# Mutating a minibinder against a putative Se/S carrier protein-like domain

The target is a putative Se/S carrier protein-like domain-containing protein from Oceanospirillales.

Target sequence: MKRAFILLNNMRSAIKAEAWCREQSIACEVIPVPRQLSSECGMCLEIDSERADHVQKQLLAAGFSLTLAYL

Starting binder sequence: SRFEEAMERLFQMFAPYMSEEEKRAIRALFRSWLREYEEGEGLTYEQLRRFFEMMGRDFDVDLSEKREEFERLIEEAMQ

Predicted starting complex, target first:
């Protein structure tokens, strides 16, 4: 089963997105961006891979700018 | 450990510029890194430095005023 990650433009956006997920009872976790996805050390959200497309649509509709990635 | 102590001091350098929610998220991230460090998958010096430079950028912290302390703490974390 692959892992799903939400990549945002900066740490404040990532933290706001995590808080938004929590308010919607969407499971997510703040983690370091996996090295396979970026040479930059940063922050991203790991989400349930089976719900990732749905979560992405919800976050986009809420006004977040993001990229969905899988490993 | 030296890593834990240095990371806490680095955190405190940025804490005045963060909300309670932001501090909570950053501490969660640090716990993840500490766990990886104890398991032998430690961060490199450059990874740690780039992360804290990004924190300065993202939280609008002027590191130029604290450059010497910042550099010292990064070095201590990696010893």
């Amino acid at each position: 089963m692959k892992r799903a990650f939400i990549l945002l433009n900066n740490m404040r956006s990532a933290i706001k997105a995590e808080a938004w997920c929590r308010e919607q009872s969407i499971a997510c976790e703040v983690i370091p961006v996996p090295r396979q996805l970026s040479s930059e050390c940063g922050m991203c959200l790991e989400i349930d891979s089976e719900r990732a497309d749905h979560v992405q649509k919800q976050l986009l509709a809420a006004g977040f700018s993001l990229t969905l990635a899988y490993l | 450990s030296r890593f834990e102590e240095a990371m806490e001091r680095l955190f405190q350098m940025f804490a005045p510029y963060m909300s309670e929610e932001e501090k909570r998220a950053i501490r969660a991230l640090f716990r993840s890194w500490l766990r990886e460090y104890e398991e032998g998958e430690g961060l490199t010096y450059e990874q740690l430095r780039r992360f804290f430079e990004m924190m300065g950028r993202d939280f609008d912290v002027d590191l130029s005023e604290k450059r010497e302390e910042f550099e010292r703490l990064i070095e201590e974390a990696m010893q």

All structures and binding outcomes described here are computed, not measured.

## Design 1: Glu22Phe

Glu22Phe, in the binder's second helix, is predicted to bind far worse than the starting baseline. Glu22 lies against target Arg12 and Ile15 and forms a salt bridge with the arginine. With phenylalanine, the complex has no reliable modelled arrangement. A bulky, uncharged ring probably suits this spot poorly.

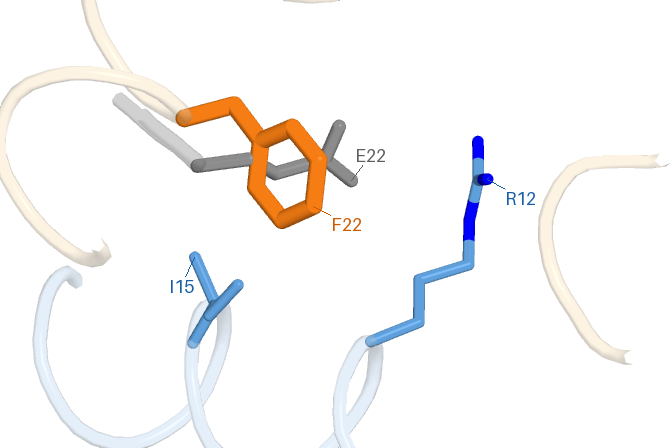
Glu22Phe beside target Arg12 and Ile15, with the old side chain gray, the new one orange and target residues blue. Each close-up shows one of several predicted models, with close polar atoms joined by dashes; the text goes by what most predictions agree on, which may be fewer bonds.

## Design 2: Glu22Arg

Glu22Arg is also predicted to be strongly deleterious. The binder again finds no dependable placement. Arginine is longer than glutamate and reverses its charge, so it may both crowd and repel target Arg12.

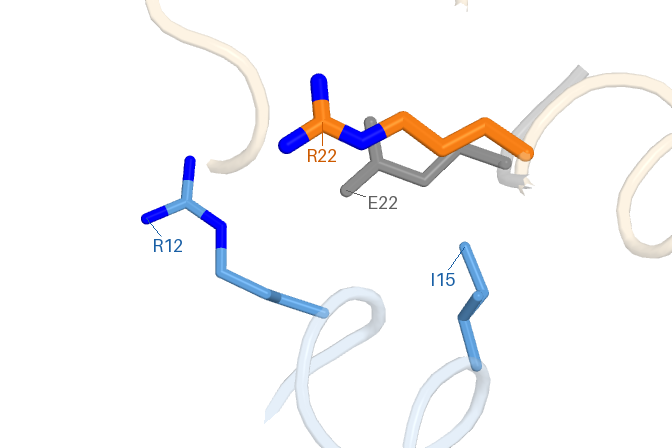
Glu22Arg with target Arg12 and Ile15.

## Design 3: Phe59Asp

With Phe59Asp, in the third helix, the design is predicted to bind much worse. Phe59 rests on target Met11 and Arg12, whereas the mutant's position on the target is uncertain. Aspartate could in principle pair with arginine, but it probably cannot replace the ring's broad nonpolar surface.

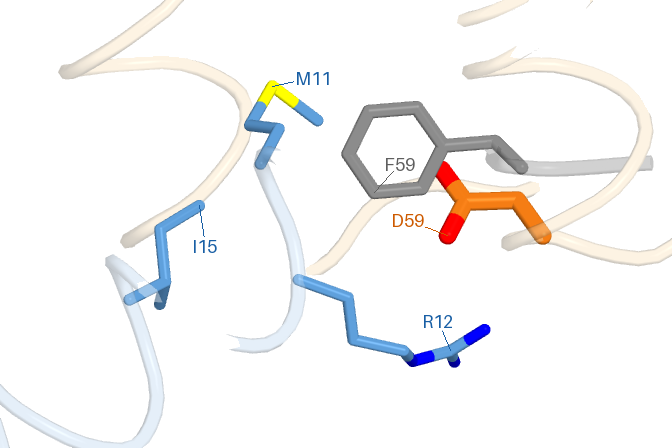
Phe59Asp with target Met11, Arg12 and Ile15.

## Design 4: Trp33Ile + Phe59Tyr

Trp33Ile + Phe59Tyr is predicted to bind far worse. In the second helix, Ile33 keeps tryptophan's contact with target Pro32 but not with Cys41. Tyr59 stays on target Arg12 and leaves Met11. Binder Ser32 gains target Ile31, while binder Glu22 and Phe51 lose packing on target Arg12 and Cys41, respectively. The added hydroxyl may fit poorly near the methionine, but either mutation could be responsible.

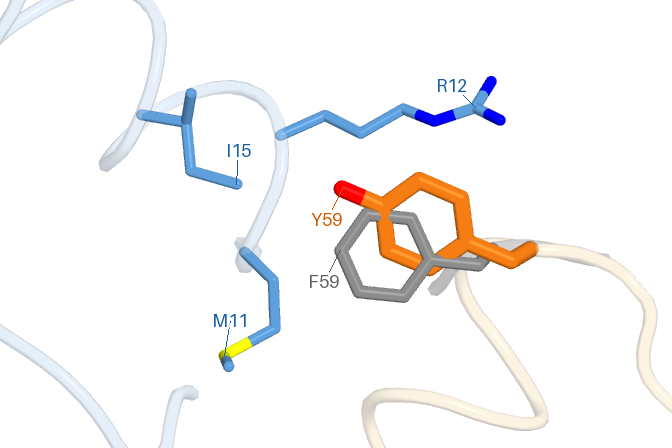
Phe59Tyr with target Met11, Arg12 and Ile15.

## Design 5: Met55Trp

Met55Trp, in the third helix, is predicted to be deleterious. Both side chains touch target Met11, but with tryptophan, binder Trp33 and Phe51 lose target Cys41, and binder Glu22 no longer packs against target Arg12. The rigid indole may push neighboring parts of the interface apart.

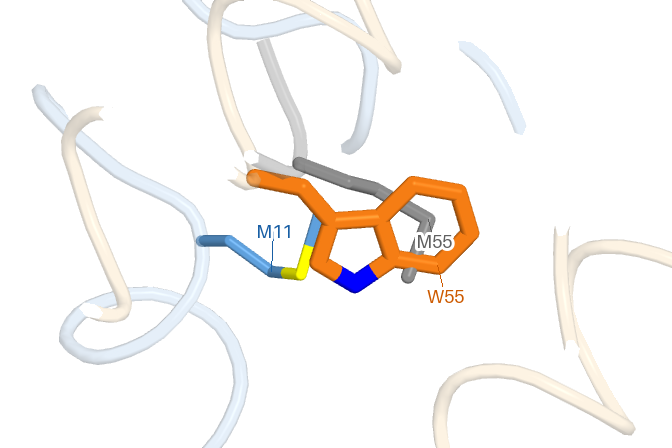
Met55Trp with target Met11.

## Design 6: Phe59Leu

Phe59Leu is predicted to bind much worse. Leucine retains target Met11 but loses Arg12. Binder Glu22 also loses its packing on that arginine, and binder Phe51 separates from target Met11 and Cys41. Hydrophobicity alone seems insufficient: of the residues tried at 59, only phenylalanine is seen to span both target side chains.

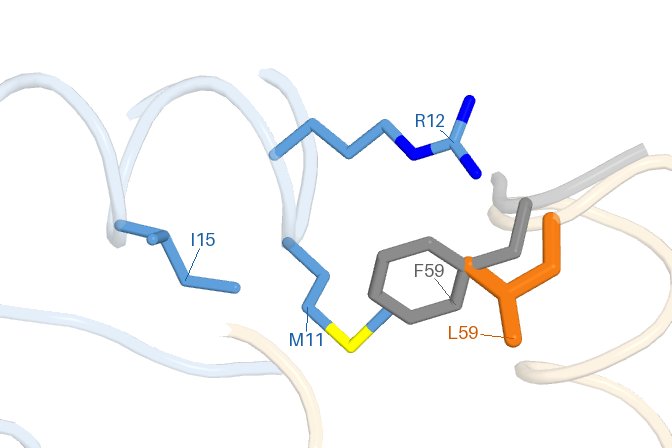
Phe59Leu with target Met11, Arg12 and Ile15.

## Design 7: Asp58Gln

The third-helix mutation Asp58Gln is predicted to bind worse. Asp58 packs against target Asn10 and Met11 and hydrogen-bonds to the Met11 backbone. Glutamine still touches Met11, but loses Asn10 and bonds to the Arg12 backbone instead. Binder Glu22 and Phe51 lose packing on target Arg12 and Cys41, respectively. A short carboxylate may hold this stretch in better register than a longer amide.

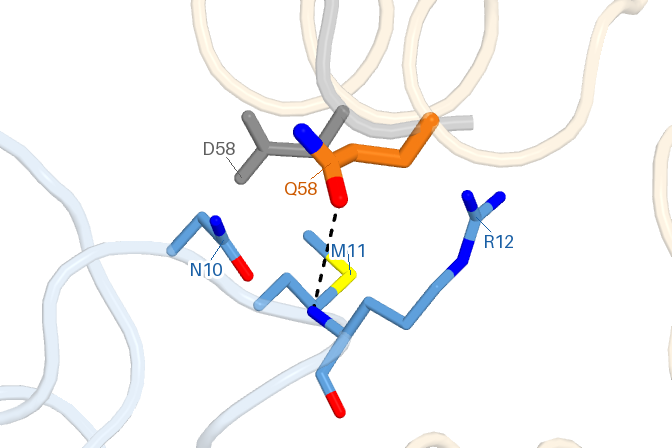
Asp58Gln with target Asn10, Met11 and Arg12.

## Design 8: Met55Lys

Met55Lys is predicted to be highly deleterious. Methionine's contact with target Met11 gives way to a complex that cannot be modelled with confidence. Lysine is similarly slender, so burying its charge is the likely problem. Together with the tryptophan result, this suggests a need for a nonpolar side chain of moderate size.

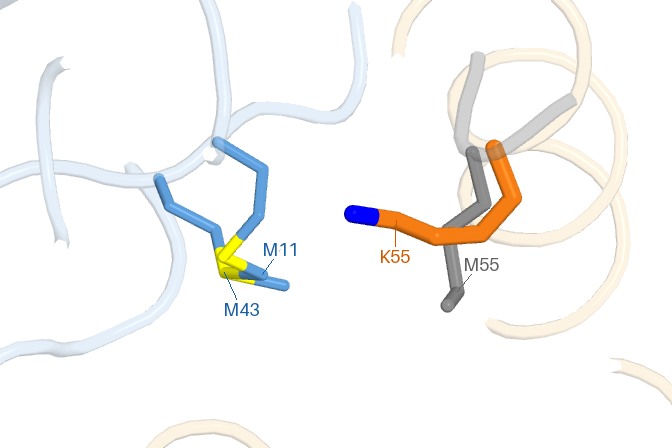
Met55Lys with target Met11 and Met43.

## Design 9: Ile26Val

Ile26Val, in the second helix, is predicted to be neutral. Isoleucine only grazes target Met11 and Met43, and valine grazes Met43 alone. The missing methyl group apparently contributes little. The starting design remains the baseline.

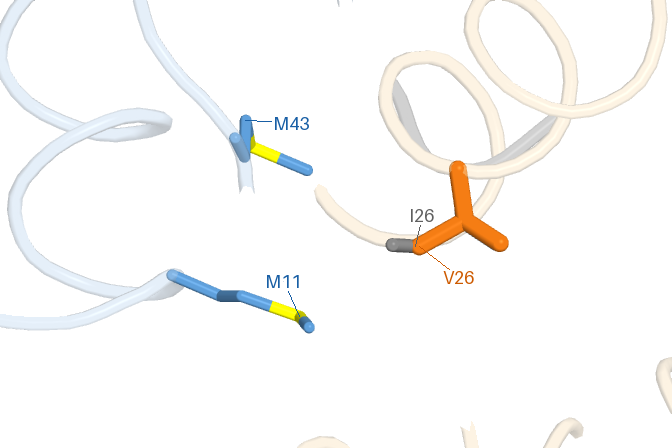
Ile26Val with target Met11 and Met43.

## Design 10: Met54Leu

Met54Leu, in the third helix, is predicted to bind better and becomes the baseline. Methionine lies against target Met11, while leucine sits on target Cys41, which binder Trp33 and Phe51 now release. Binder Arg57 gains a hydrogen bond to the backbone of target Glu40. The compact, branched side chain may seat the helix more snugly against this target loop.

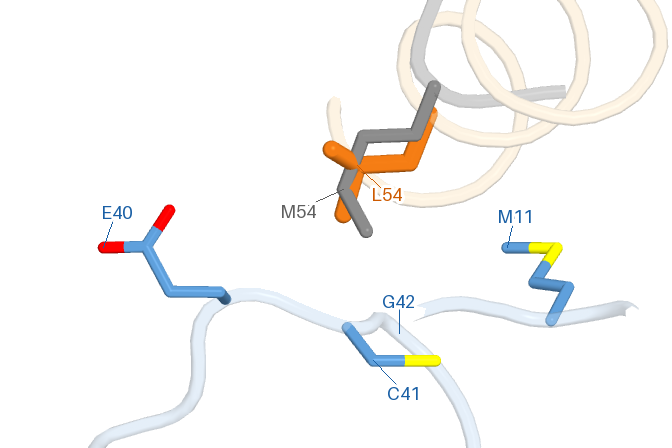
Met54Leu with target Met11, Glu40, Cys41 and Gly42.

## Design 11: Gln47Glu

Gln47Glu is predicted to bind about as well as the baseline and is not kept. This third-helix position goes from packing against target Arg35 to forming a salt bridge with it. The cost of stripping water from the two charges may offset their attraction.

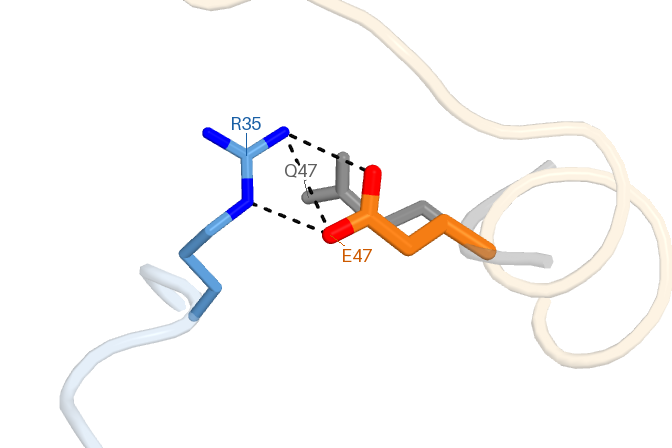
Gln47Glu with target Arg35.

## Design 12: Glu22Asp

Glu22Asp is predicted to be neutral, so glutamate stays. Aspartate keeps target Ile15 but loses both the packing and the salt bridge with target Arg12, and binder Tyr17 loses its backbone hydrogen bond to that arginine. The salt bridge itself therefore looks dispensable. Negative charge, modest size or both may be what separates these acids from phenylalanine and arginine.

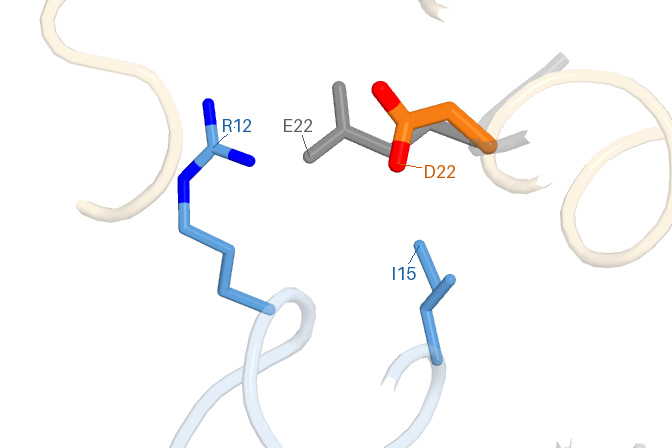
Glu22Asp with target Arg12 and Ile15.

## Design 13: Glu22Arg + Phe51Lys

The pair Glu22Arg + Phe51Lys is predicted to bind far worse. In the baseline, Glu22 pairs with target Arg12, and Phe51, in the third helix, covers target Met11 and Gly42. The double mutant has no trustworthy docked structure. Lysine seems ill suited to that nonpolar patch, but Glu22Arg alone carries a large predicted penalty, so the lysine's share is unknown.

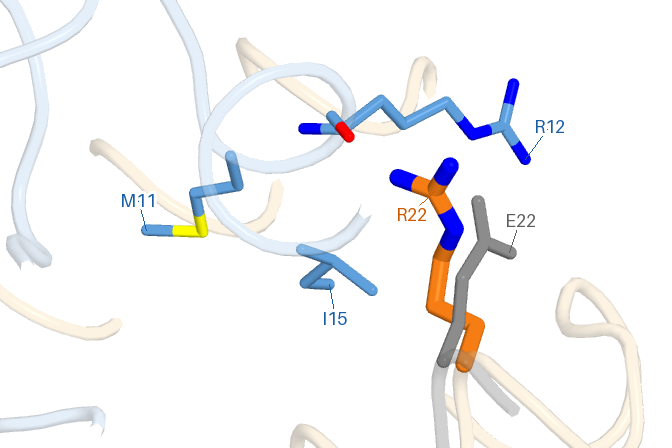
Glu22Arg, laid onto the earlier design's pose, with target Met11, Arg12 and Ile15.

## Design 14: Leu29Val + Ser32His

Leu29Val + Ser32His, both in the second helix, is predicted to be beneficial, and the pair joins the baseline. Val29 keeps leucine's contacts with target Ile31, Pro32 and Met43 but drops Val30. Ser32 only skims the target strand from Glu29 to Pro32, whereas histidine packs against its Ile31 and Pro32. Binder Gln47 and the backbone of binder Glu41 gain hydrogen bonds to target Arg35. A smaller residue one turn from a larger one may match the strand's contour better, though neither mutation can be credited alone.

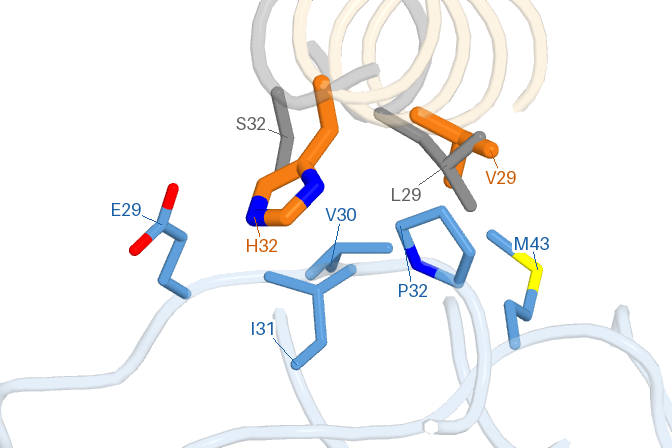
Leu29Val + Ser32His with target Glu29, Val30, Ile31, Pro32 and Met43.

## Design 15: Trp33Met

With Trp33Met, the design is predicted to bind better, and the mutation is carried forward. Methionine rests on target Pro32 just as tryptophan does. Binder Val29 and His32 gain packing on target Val30 and Glu29, respectively, while binder Ile26 loses target Met43 and binder Gln47 loses its hydrogen bond to target Arg35. A slimmer, flexible side chain may let the helix settle along the strand. The earlier isoleucine came with Phe59Tyr, so it gives no clean comparison.

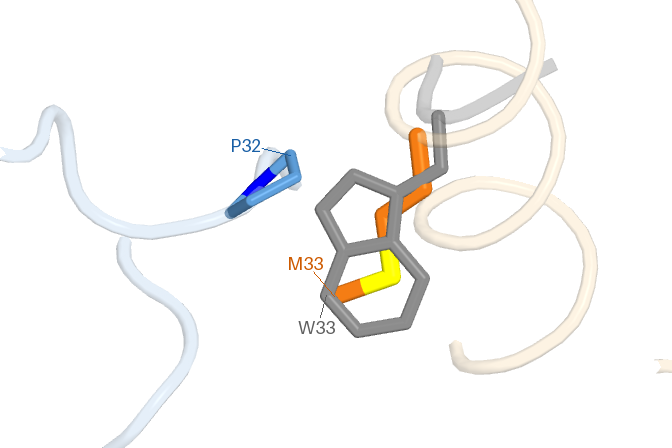
Trp33Met with target Pro32.

## Design 16: Ala28Leu

Ala28Leu, in the second helix, is predicted to make little difference and is not retained. Leucine turns a glancing contact with target Val30 into real packing, and binder Arg24 gains contact with target Arg22. The contacts do not explain why no predicted benefit follows.

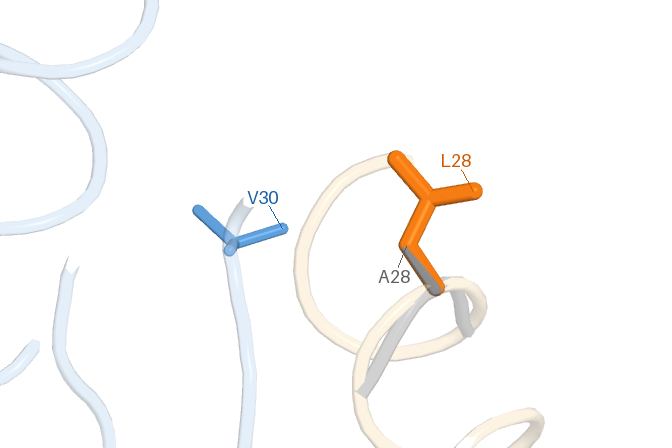
Ala28Leu with target Val30.

## Design 17: Arg24Glu + Val29Trp

Arg24Glu + Val29Trp is predicted to be strongly deleterious. In the second helix, Arg24 forms a salt bridge with target Glu18 despite lying near the like-charged target Arg22; glutamate makes no lasting contact. Trp29 keeps target Ile31, Pro32 and Met43, loses Val30, and adds packing and a hydrogen bond to the backbone of target Gly42. The lost charge pair, the indole's bulk or both could be at fault.

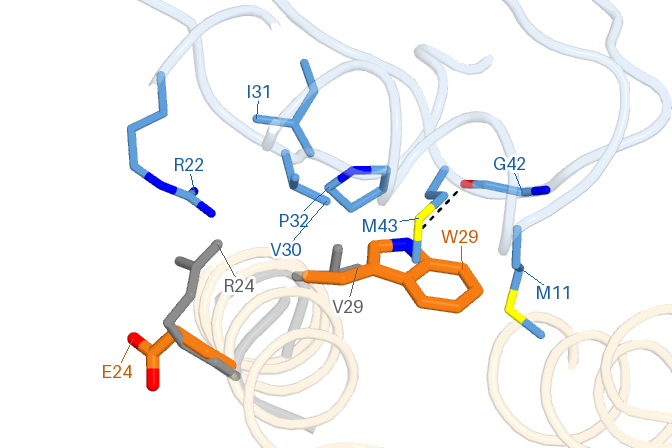
Arg24Glu + Val29Trp with target Met11, Arg22, Val30, Ile31, Pro32, Gly42 and Met43.

## Design 18: Arg50Glu

Arg50Glu, in the third helix, is predicted to be neutral, leaving the baseline unchanged. Arginine hydrogen-bonds to the backbone of target Ser39, while glutamate has no persistent partner on the target. That bond appears to contribute little.

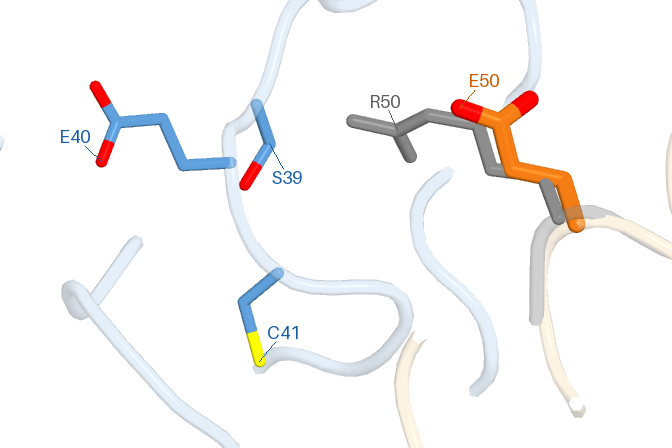
Arg50Glu with target Ser39, Glu40 and Cys41.

## The final design and what the target favors

The best design is Design 15, carrying Leu29Val + Ser32His + Trp33Met + Met54Leu. It is predicted to bind far better than the start, with a confidently modelled interface.

Final binder sequence: SRFEEAMERLFQMFAPYMSEEEKRAIRAVFRHMLREYEEGEGLTYEQLRRFFELMGRDFDVDLSEKREEFERLIEEAMQ

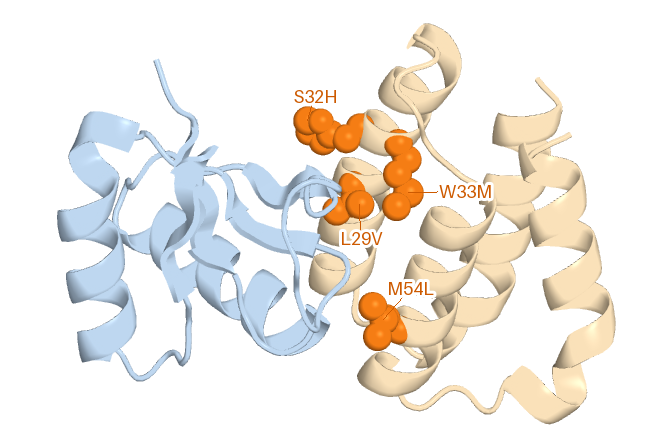
The final complex, with the target pale blue, the binder pale orange and side chains that differ from the start as orange spheres.

The predictions favor a closely fitted nonpolar surface around target Met11: Phe59, which also reaches target Arg12, and Met55, alongside Phe51, which is never mutated alone. Binder Asp58 is preferred to glutamine at the target Met11 backbone, and Leu54 to methionine beside target Cys41. Position 22 accepts either acid near target Arg12 and Ile15.

Along the target strand around Ile31 and Pro32, the predictions favor Val29 and His32 as a pair, with flexible Met33 in place of tryptophan. Binder Arg24 pairs with target Glu18, though its separate value is untested.

The predictions argue against phenylalanine or arginine at binder position 22, lysine or tryptophan at 55, and aspartate or leucine at 59. The changes tried at 26, 28, 47 and 50 matter little, so an extra contact or salt bridge does not by itself improve predicted binding.